# Reading a minibinder's interface with S-alkylcysteine N-acetyltransferase

The target, S-alkylcysteine N-acetyltransferase from Bacillus subtilis: MSDDIFRLATVEDASELLKLVNSAFQPIRQLDIDWPSTRADIQMVSENIEHHSAIVLERDGKLISTITIRFPWESETPPSKYPFVWWFATLPEYKGQGAGSKLLTYVEEKVLRDMLKAPALTLGTSARKHPWLADMYRRRGYEVYFEQEKDGDIGVMMHKVLIPERFNPTLLGAPSWA

The starting binder, 66 residues long: DRRRRRRRREIREIILQWAELVVDDDDVRDEIRRAGDNPDVDADALIAIFRKYLRSALRRLLESDR

Predicted starting complex, target first:
């Protein structure tokens, strides 16, 4: 019955992935948060797939959740020197079934910690306009390491330590947009 | 320009450190090491080699968990 498959997205997934991202970020757009994912189009999705590591959770042939890993060498001004995750989205009709949590745990533990030996990962979110998302990450062990007030919001950068004995906090840095 | 060069040196160091930890193919590891030891090889070439390896390794991991 449960037939969950984790895999890398390919450009052939771009159209379905765009629909997933658009539906998942619709509520974020209603909060007047201006993230790239709220303005996604087919070219942005395709570039995200081609330049970064977009991982999807597929259930019964359908893409139900996704997250993209950006490595620091994949941009000229990376957000940190650790992997950065963004475009974390779950289809609204599959929320409440643990799909997003399952994907994030898989990426944190199997991909980043165990395979890639990454000491930490980072992400950005909204502390004022979307405080319950930041609280969700805190409950998962993420901590804020940088804040910036902009356009009526408080943008935060958060990190989670995956391998404490190898973690170097000076590699977090300030985000390039700060 | 000085800041850009410093960032690229730091990225090279990160890639080389990760390659020593995660690359399990001796030929790929040697290719990355040779590129990293050659100051005439630019950072983009090193990044391309390592990115290709990571995408292949991720594909293998995700397929083996099925």
């Amino acid at each position: 019955m449960s037939d969950d498959i984790f895999r890398l997205a390919t450009v052939e997934d771009a159209s379905e992935l765009l629909k997933l991202v658009n539906s998942a970020f619709q509520p974020i757009r209603q909060l007047d948060i201006d993230w790239p994912s709220t303005r996604a189009d087919i070219q942005m999705v395709s570039e995200n797939i081609e330049h970064h590591s977009a991982i999807v959770l597929e259930r019964d042939g359908k893409l139900i959740s996704t997250i993209t890993i950006r490595f620091p060498w994949e941009s000229e001004t990376p957000p940190s020197k650790y992997p950065f995750v963004w475009w974390f989205a779950t289809l609204p009709e599959y929320k409440g079934q643990g799909a997003g949590s399952k994907l994030l745990t898989y990426v944190e533990e199997k991909v980043l910690r165990d395979m890639l030996k990454a000491p930490a990962l980072t992400l950005g979110t909204s502390a004022r306009k979307h405080p319950w998302l930041a609280d969700m990450y805190r409950r998962r062990g993420y901590e804020v390491y940088f804040e910036q007030e902009k356009d009526g919001d408080i943008g935060v950068m958060m990190h989670k330590v995956l391998i404490p004995e190898r973690f170097n906090p000076t590699l977090l840095g300030a985000p390039s947009w700060a | 320009d000085r800041r850009r060069r410093r960032r690229r040196r730091e990225i090279r160091e990160i890639i080389l450190q990760w390659a020593e930890l995660v690359v399990d193919d001796d030929d790929v590891r040697d290719e990355i090491r040779r590129a990293g030891d050659n100051p005439d090889v630019d950072a983009d070439a090193l990044i391309a080699i390592f990115r290709k390896y990571l995408r292949s390794a991720l594909r293998r991991l995700l397929e083996s968990d099925r």

The binder meets the target with two helices. Helix 1 lies across the target's Phe71, Trp73, Lys81 and Pro83 and reaches Lys117 and Arg166. Helix 3 runs from the target's Trp73, past Met115 and Leu8, to Tyr106 and Lys110.

Every structure and outcome here is computed, and none has been measured. Each variant is made from the best design so far, the parent, and compared with it.

## Asp65→Glu

Near the end of helix 3, the binder's Asp65 packs against and hydrogen-bonds to the target's Tyr106, and forms a salt bridge with Lys110. Suppose it becomes Glu. What happens to binding?

Prediction: It probably weakens. Glu keeps the packing and salt bridge but loses the hydrogen bond, perhaps because its extra methylene misplaces the carboxylate. Asp stays.

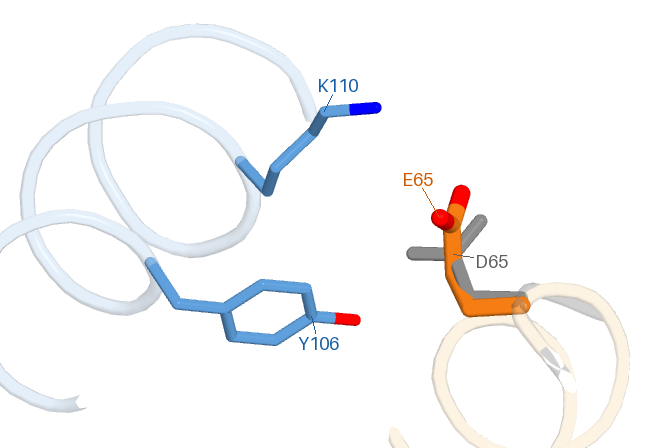
Asp65→Glu beside Tyr106 and Lys110, with the old side chain gray, the new one orange and target residues blue. The close-ups each come from a single predicted structure, whose polar contacts are dashed; the text follows the consensus of the predictions, so the two can differ.

## Glu10→Asp/Leu62→Asn

The binder's Glu10 forms a salt bridge with the target's Lys81, while its Leu62 rests on the target's Phe6, Arg7, Leu8 and Tyr106. Is this pair of changes affinity-enhancing, affinity-reducing or affinity-neutral?

Prediction: Affinity-reducing, so the parent stands. The variant cannot be placed reliably on the target, leaving no contacts to interpret. A shorter acid or a polar group on a largely hydrophobic patch could each be responsible.

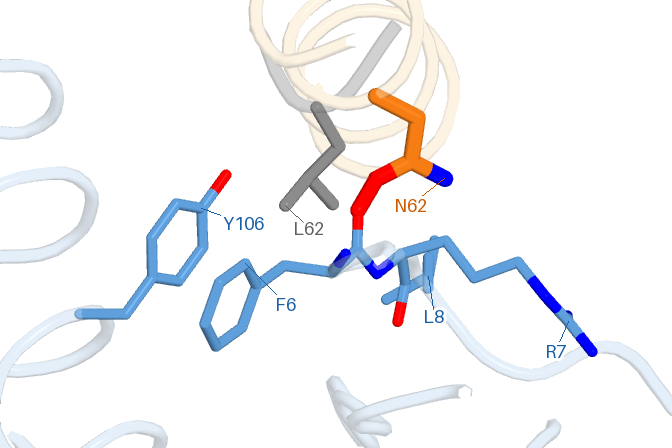
Leu62→Asn with the target's Phe6, Arg7, Leu8 and Tyr106.

## Leu54→Ile

The binder's Leu54, in helix 3, lies against the target's Phe71 and Trp73. How does Ile change binding?

Prediction: It leaves binding much as it is. Ile keeps Phe71 and trades Trp73 for Leu116, apparently an even exchange of hydrophobic contacts. Leu is retained.

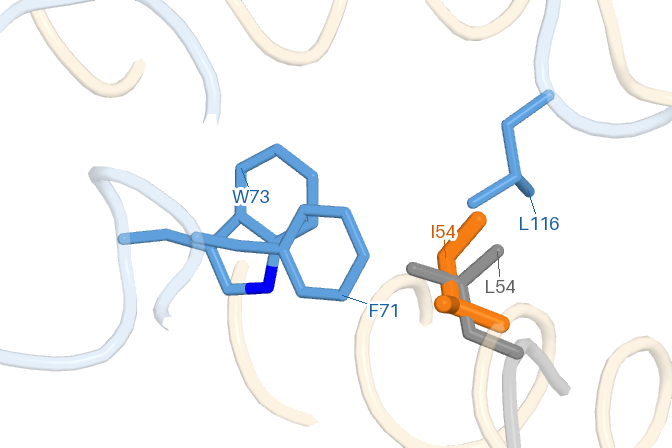
Leu54→Ile with the target's Phe71, Trp73 and Leu116.

## Ile14→Leu/Val22→Gly

In helix 1, the binder's Ile14 touches the target's Lys81, and its Val22 touches Leu116 and Lys117. How would you characterise the impact of these changes on the bound state?

Prediction: The bound state is stabilised, and this variant becomes the parent. Leu14 adds the target's Pro72 and Trp73, while Gly22 only grazes the surface. The binder's Trp18 and Leu54 now reach Leu116, though Leu54 leaves Trp73. Broader packing may explain the gain, but neither change can take sole credit.

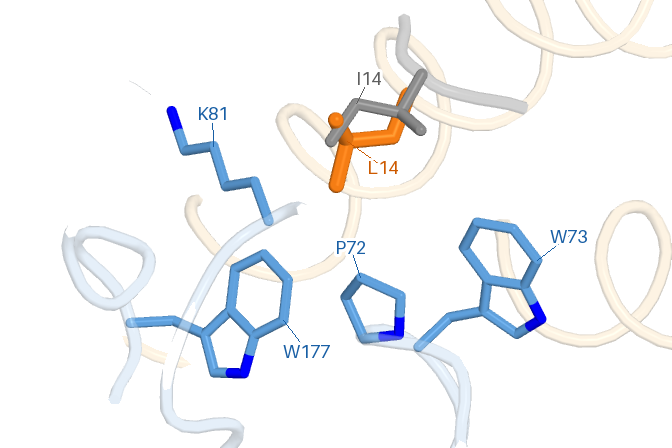
Ile14→Leu with the target's Pro72, Trp73, Lys81 and Trp177.

## Leu21→His

The binder's Leu21 now only brushes the target's Lys117 and Arg166. With His there, is the complex more or less stable?

Prediction: More stable, and His21 is carried forward. It packs against both residues and hydrogen-bonds to Arg166. A mostly neutral ring that can accept a hydrogen bond plausibly suits this positive patch.

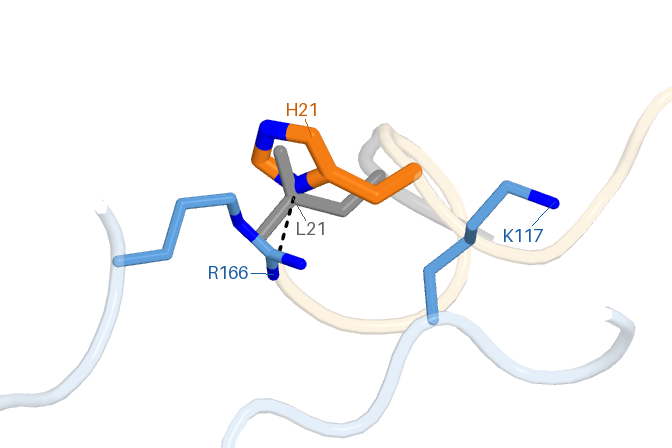
Leu21→His beside the target's Lys117 and Arg166.

## Leu58→Arg

The binder's Leu58 sits among the target's Leu8, Val111 and Met115. True or false: does the Arg variant bind less tightly than the parent?

Prediction: True, it binds less tightly. The binder adopts a different pose, in which Arg58 has no lasting contact. Burying a charge among these hydrophobic residues is probably too costly, and Leu stays.

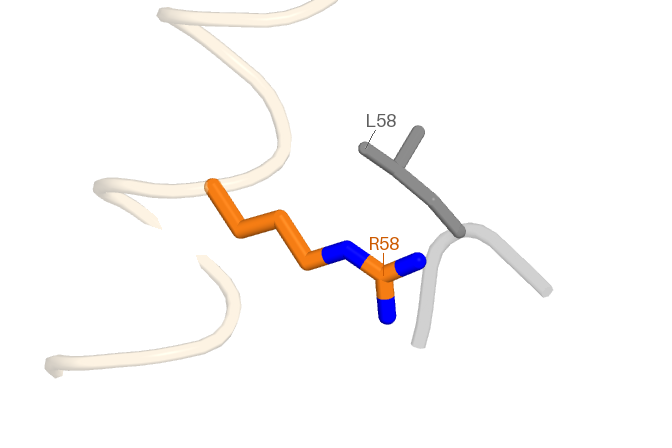
Leu58→Arg, with the old binder laid onto the new pose and no target residue near enough to draw.

## Ile15→Val/Leu62→Asn

The binder's Ile15 touches the target's Trp73, and its Leu62 covers the target's Phe6, Arg7 and Tyr106. Suppose both changes go in. What happens to binding?

Prediction: It probably weakens, so neither is kept. Val15 still touches Trp73, but Asn62 holds only Arg7, and the binder's His21 and Arg55 lose hydrogen bonds. Asn62 is the likelier cause, appearing in both weakened pairs so far, though neither isolates it.

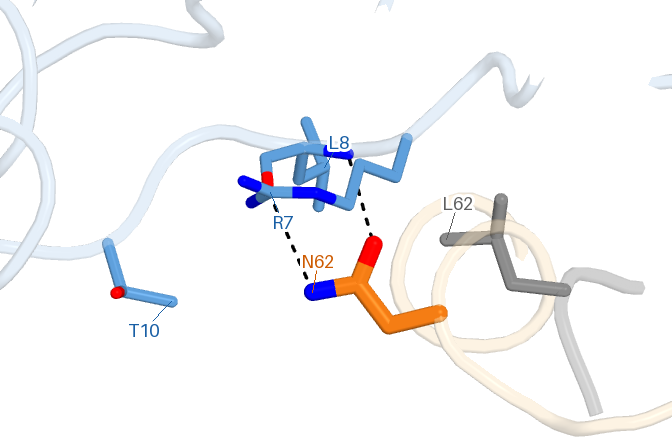
Leu62→Asn with the target's Arg7, Leu8 and Thr10, the old binder laid onto the new pose.

## His21→Arg

The binder's His21 lies against the target's Lys117 and Arg166, hydrogen-bonding to the latter. Does Arg enhance affinity, reduce it or leave it alone?

Prediction: Strongly affinity-reducing. Arg21 touches both residues but loses the hydrogen bond and brings a positive charge close to Arg166. Repulsion is the likely reason, and His stays.

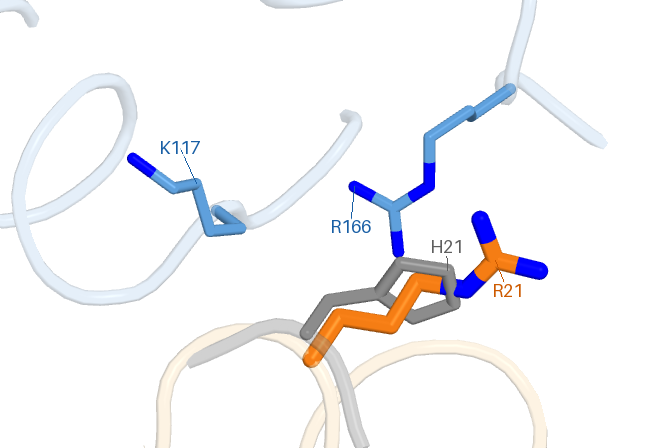
His21→Arg beside the target's Lys117 and Arg166.

## Ile47→Leu/Leu58→Asn

The binder's Ile47 rests on the target's Trp73, and its Leu58 on Leu8, Val111 and Met115. Briefly, how does this pair change binding?

Prediction: It erodes binding severely, and the parent stands. The pose changes, and neither new residue stays in contact. This fits a need for a hydrophobic residue at 58, although Leu47 may contribute.

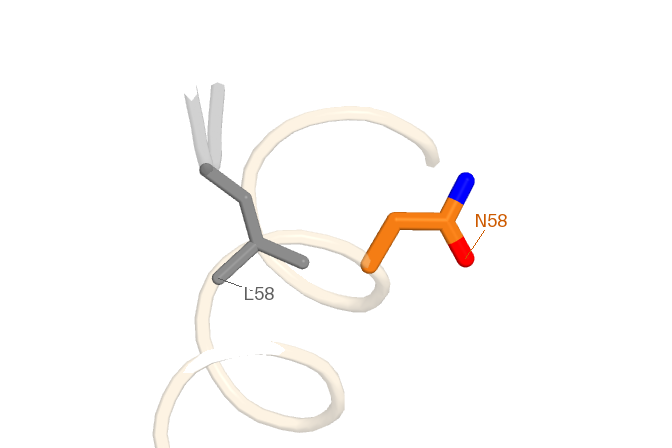
Leu58→Asn, with the old binder laid onto the new pose and no target residue within drawing range.

## Asp25→Asn

The binder's Asp25 sits in a loop and has no persistent target contact. What does Asn do to the bound state?

Prediction: The bound state is essentially unaltered. Asn25 also stays clear of the target, so the charge here seems to matter little. Asp remains.

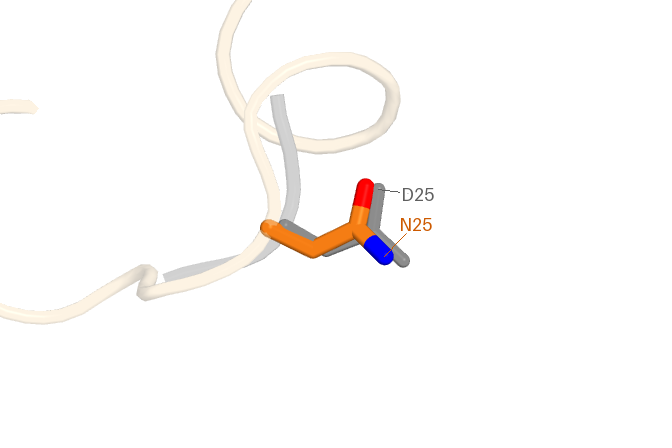
Asp25→Asn, with no target residue close enough to show.

## Ala57→Phe

The binder's Ala57, in helix 3, touches the target's Met115. With Phe in its place, is the complex more or less stable?

Prediction: Much less stable, so Ala stays. Phe reaches Met115 and Leu116, but the binder's Leu58 loses Met115, and His21 loses Lys117 and its hydrogen bond to Arg166. The ring probably crowds its neighbours out of position.

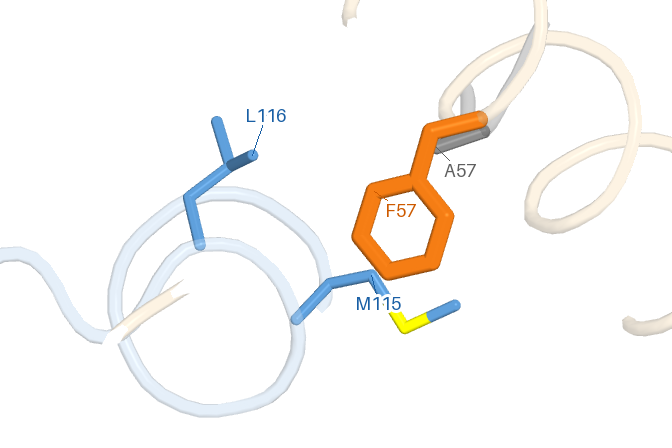
Ala57→Phe against the target's Met115 and Leu116.

## Leu62→Phe

The binder's Leu62 contacts the target's Phe6, Arg7 and Tyr106. Is it true or false that the Phe variant binds less tightly than the parent?

Prediction: False; it binds more tightly and becomes the parent. Phe keeps those contacts and adds the target's Leu8 and Ile55. This patch seems to have room for a ring that fills it more completely.

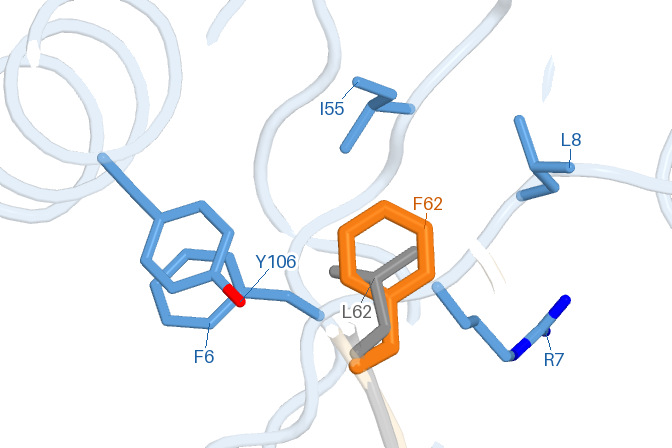
Leu62→Phe among the target's Phe6, Arg7, Leu8, Ile55 and Tyr106.

## Arg7→Tyr/Leu14→Ala

The binder's Arg7 lies on the target's Trp177, and its Leu14 on Pro72, Trp73 and Lys81. Suppose both changes are introduced. What happens to binding?

Prediction: It probably weakens, and the parent stands. The pose shifts: Tyr7 meets the target's Pro78, Lys81 and Ser176 and hydrogen-bonds to the Ser80 backbone, while Ala14 touches only Leu171. The binder's Glu10 loses its hydrogen bonds to Ser176. Either change could have unseated helix 1.

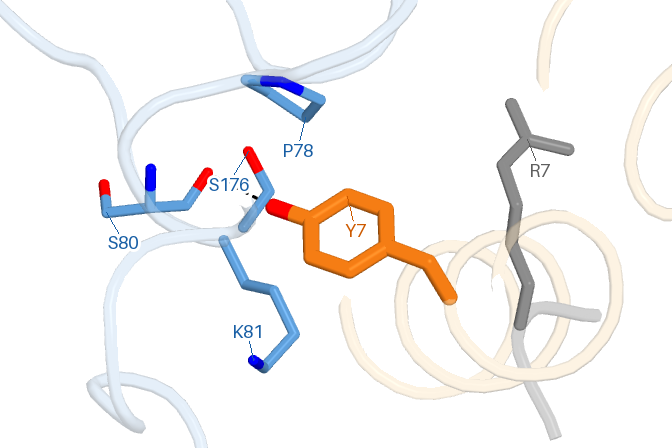
Arg7→Tyr with the target's Pro78, Ser80, Lys81 and Ser176, the old binder laid onto the new pose.

## Ile15→Met

The binder's Ile15 packs against the target's Trp73. Is Met affinity-enhancing, affinity-reducing or affinity-neutral?

Prediction: Affinity-neutral. Met makes the same contact, suggesting some freedom in the shape of the hydrophobic side chain here. Ile is kept.

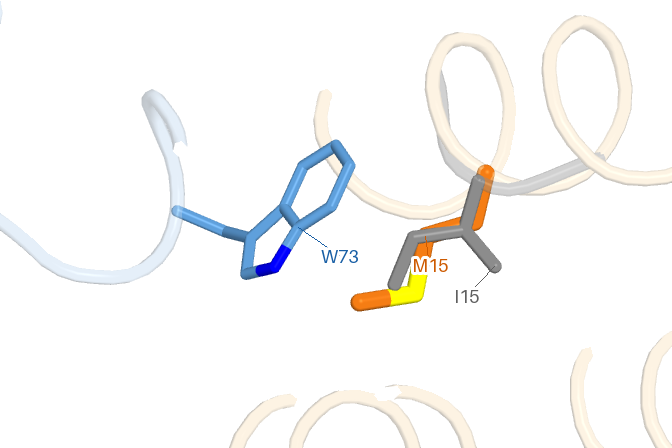
Ile15→Met against the target's Trp73.

## Arg7→Glu

The binder's Arg7 rests against Trp177, near the target's C-terminus. In brief, how does Glu change binding?

Prediction: It erodes binding sharply, so Arg stays. Glu7 leaves Trp177 and just grazes the target's Glu76, while the binder's Arg6 and Glu10 lose Ser176. Both replacements at position 7 coincide with these losses, so Arg may help hold the target's tail, perhaps through a cation–π interaction.

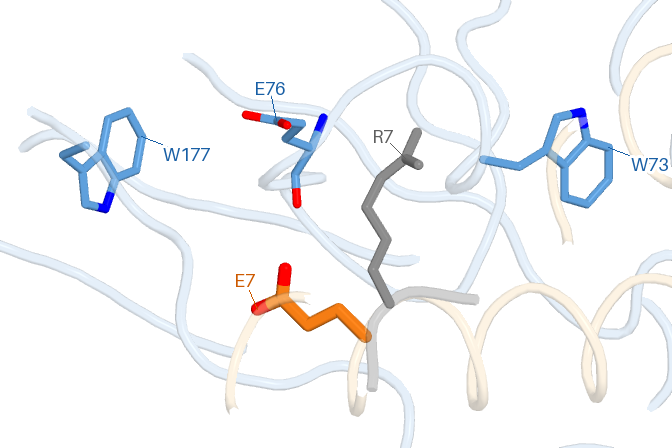
Arg7→Glu with the target's Trp73, Glu76 and Trp177.

## Trp18→Phe/Arg55→His

The binder's Trp18 packs against the target's Phe71, Trp73, Pro83 and Leu116, hydrogen-bonding to the Leu116 backbone. Its Arg55 touches the target's Leu8 and hydrogen-bonds to the backbone of Ile49, Glu50 and His52. How do these changes affect the bound state?

Prediction: The bound state is stabilised, giving a new parent. Phe18 gives up the hydrogen bond but keeps the packing and adds Ala118. His55 keeps Leu8 and His52, loses the other backbone bonds and gains a hydrogen bond to Ser53. The smaller side chains may fit more snugly, but their contributions cannot be separated.

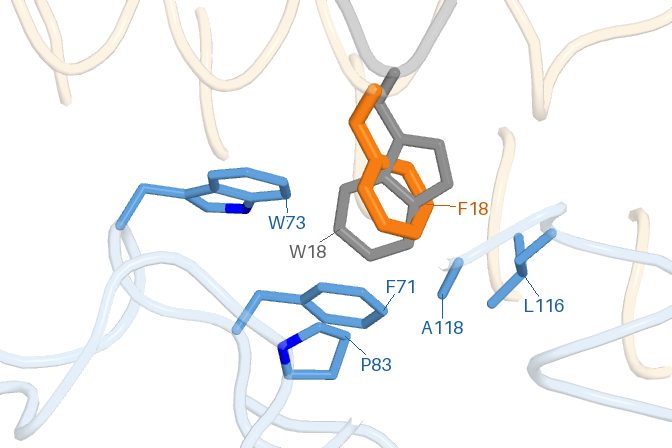
Trp18→Phe among the target's Phe71, Trp73, Pro83, Leu116 and Ala118.

## Leu14→Ile/Leu61→Tyr

The binder's Leu14 touches the target's Pro72, Trp73, Lys81 and Trp177, and its Leu61 touches Lys110, Val111 and Met115. With both changes, is the complex more or less stable?

Prediction: Less stable, so both leucines stay. Ile14 loses Pro72 and Tyr61 loses Val111, while the binder's Ala57 and Leu58 also shed contacts. Poorer packing on either helix could account for it.

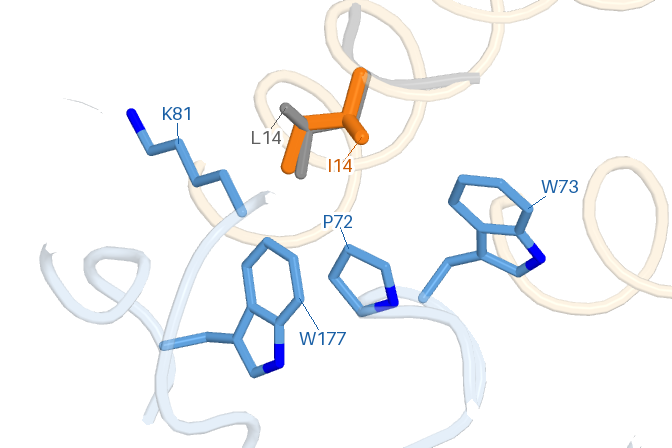
Leu14→Ile with the target's Pro72, Trp73, Lys81 and Trp177.

## What the target wants from a binder

The best design carries Ile14→Leu/Trp18→Phe/Leu21→His/Val22→Gly/Arg55→His/Leu62→Phe. It is predicted to bind far better than the starting design, with a confidently modelled interface.

Its sequence: DRRRRRRRREIRELILQFAEHGVDDDDVRDEIRRAGDNPDVDADALIAIFRKYLHSALRRLFESDR

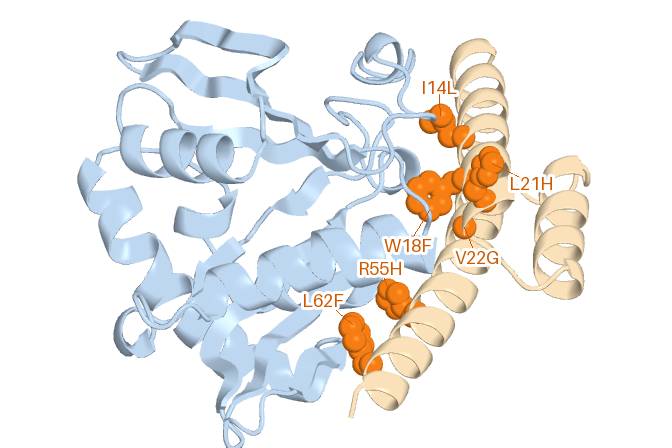
The final complex, with the target pale blue, the binder pale orange and side chains that differ from the start as orange spheres.

The predictions favor hydrophobic side chains around the target's Phe71 and Trp73, supplied by the binder's Ile11, Leu14, Ile15, Phe18, Ile47, Phe50 and Leu54. Positions 15 and 54 tolerate similar substitutes. Along helix 3, they favor a small residue at 57, leucines at 58 and 61 against the target's Val111 and Met115, and an aromatic ring at 62.

Around these patches, the predictions favor the binder's Arg7 on the target's Trp177, Glu10 bonding to Ser176, His21 beside Lys117 and Arg166, and the short Asp65 pairing with Tyr106 and Lys110. Gly22 and His55, like Leu14 and Phe18, are supported only in combination.

The predictions argue against a positive charge at binder position 21, an acid at 7, bulk at 57, and charged or polar side chains at 58 and probably 62.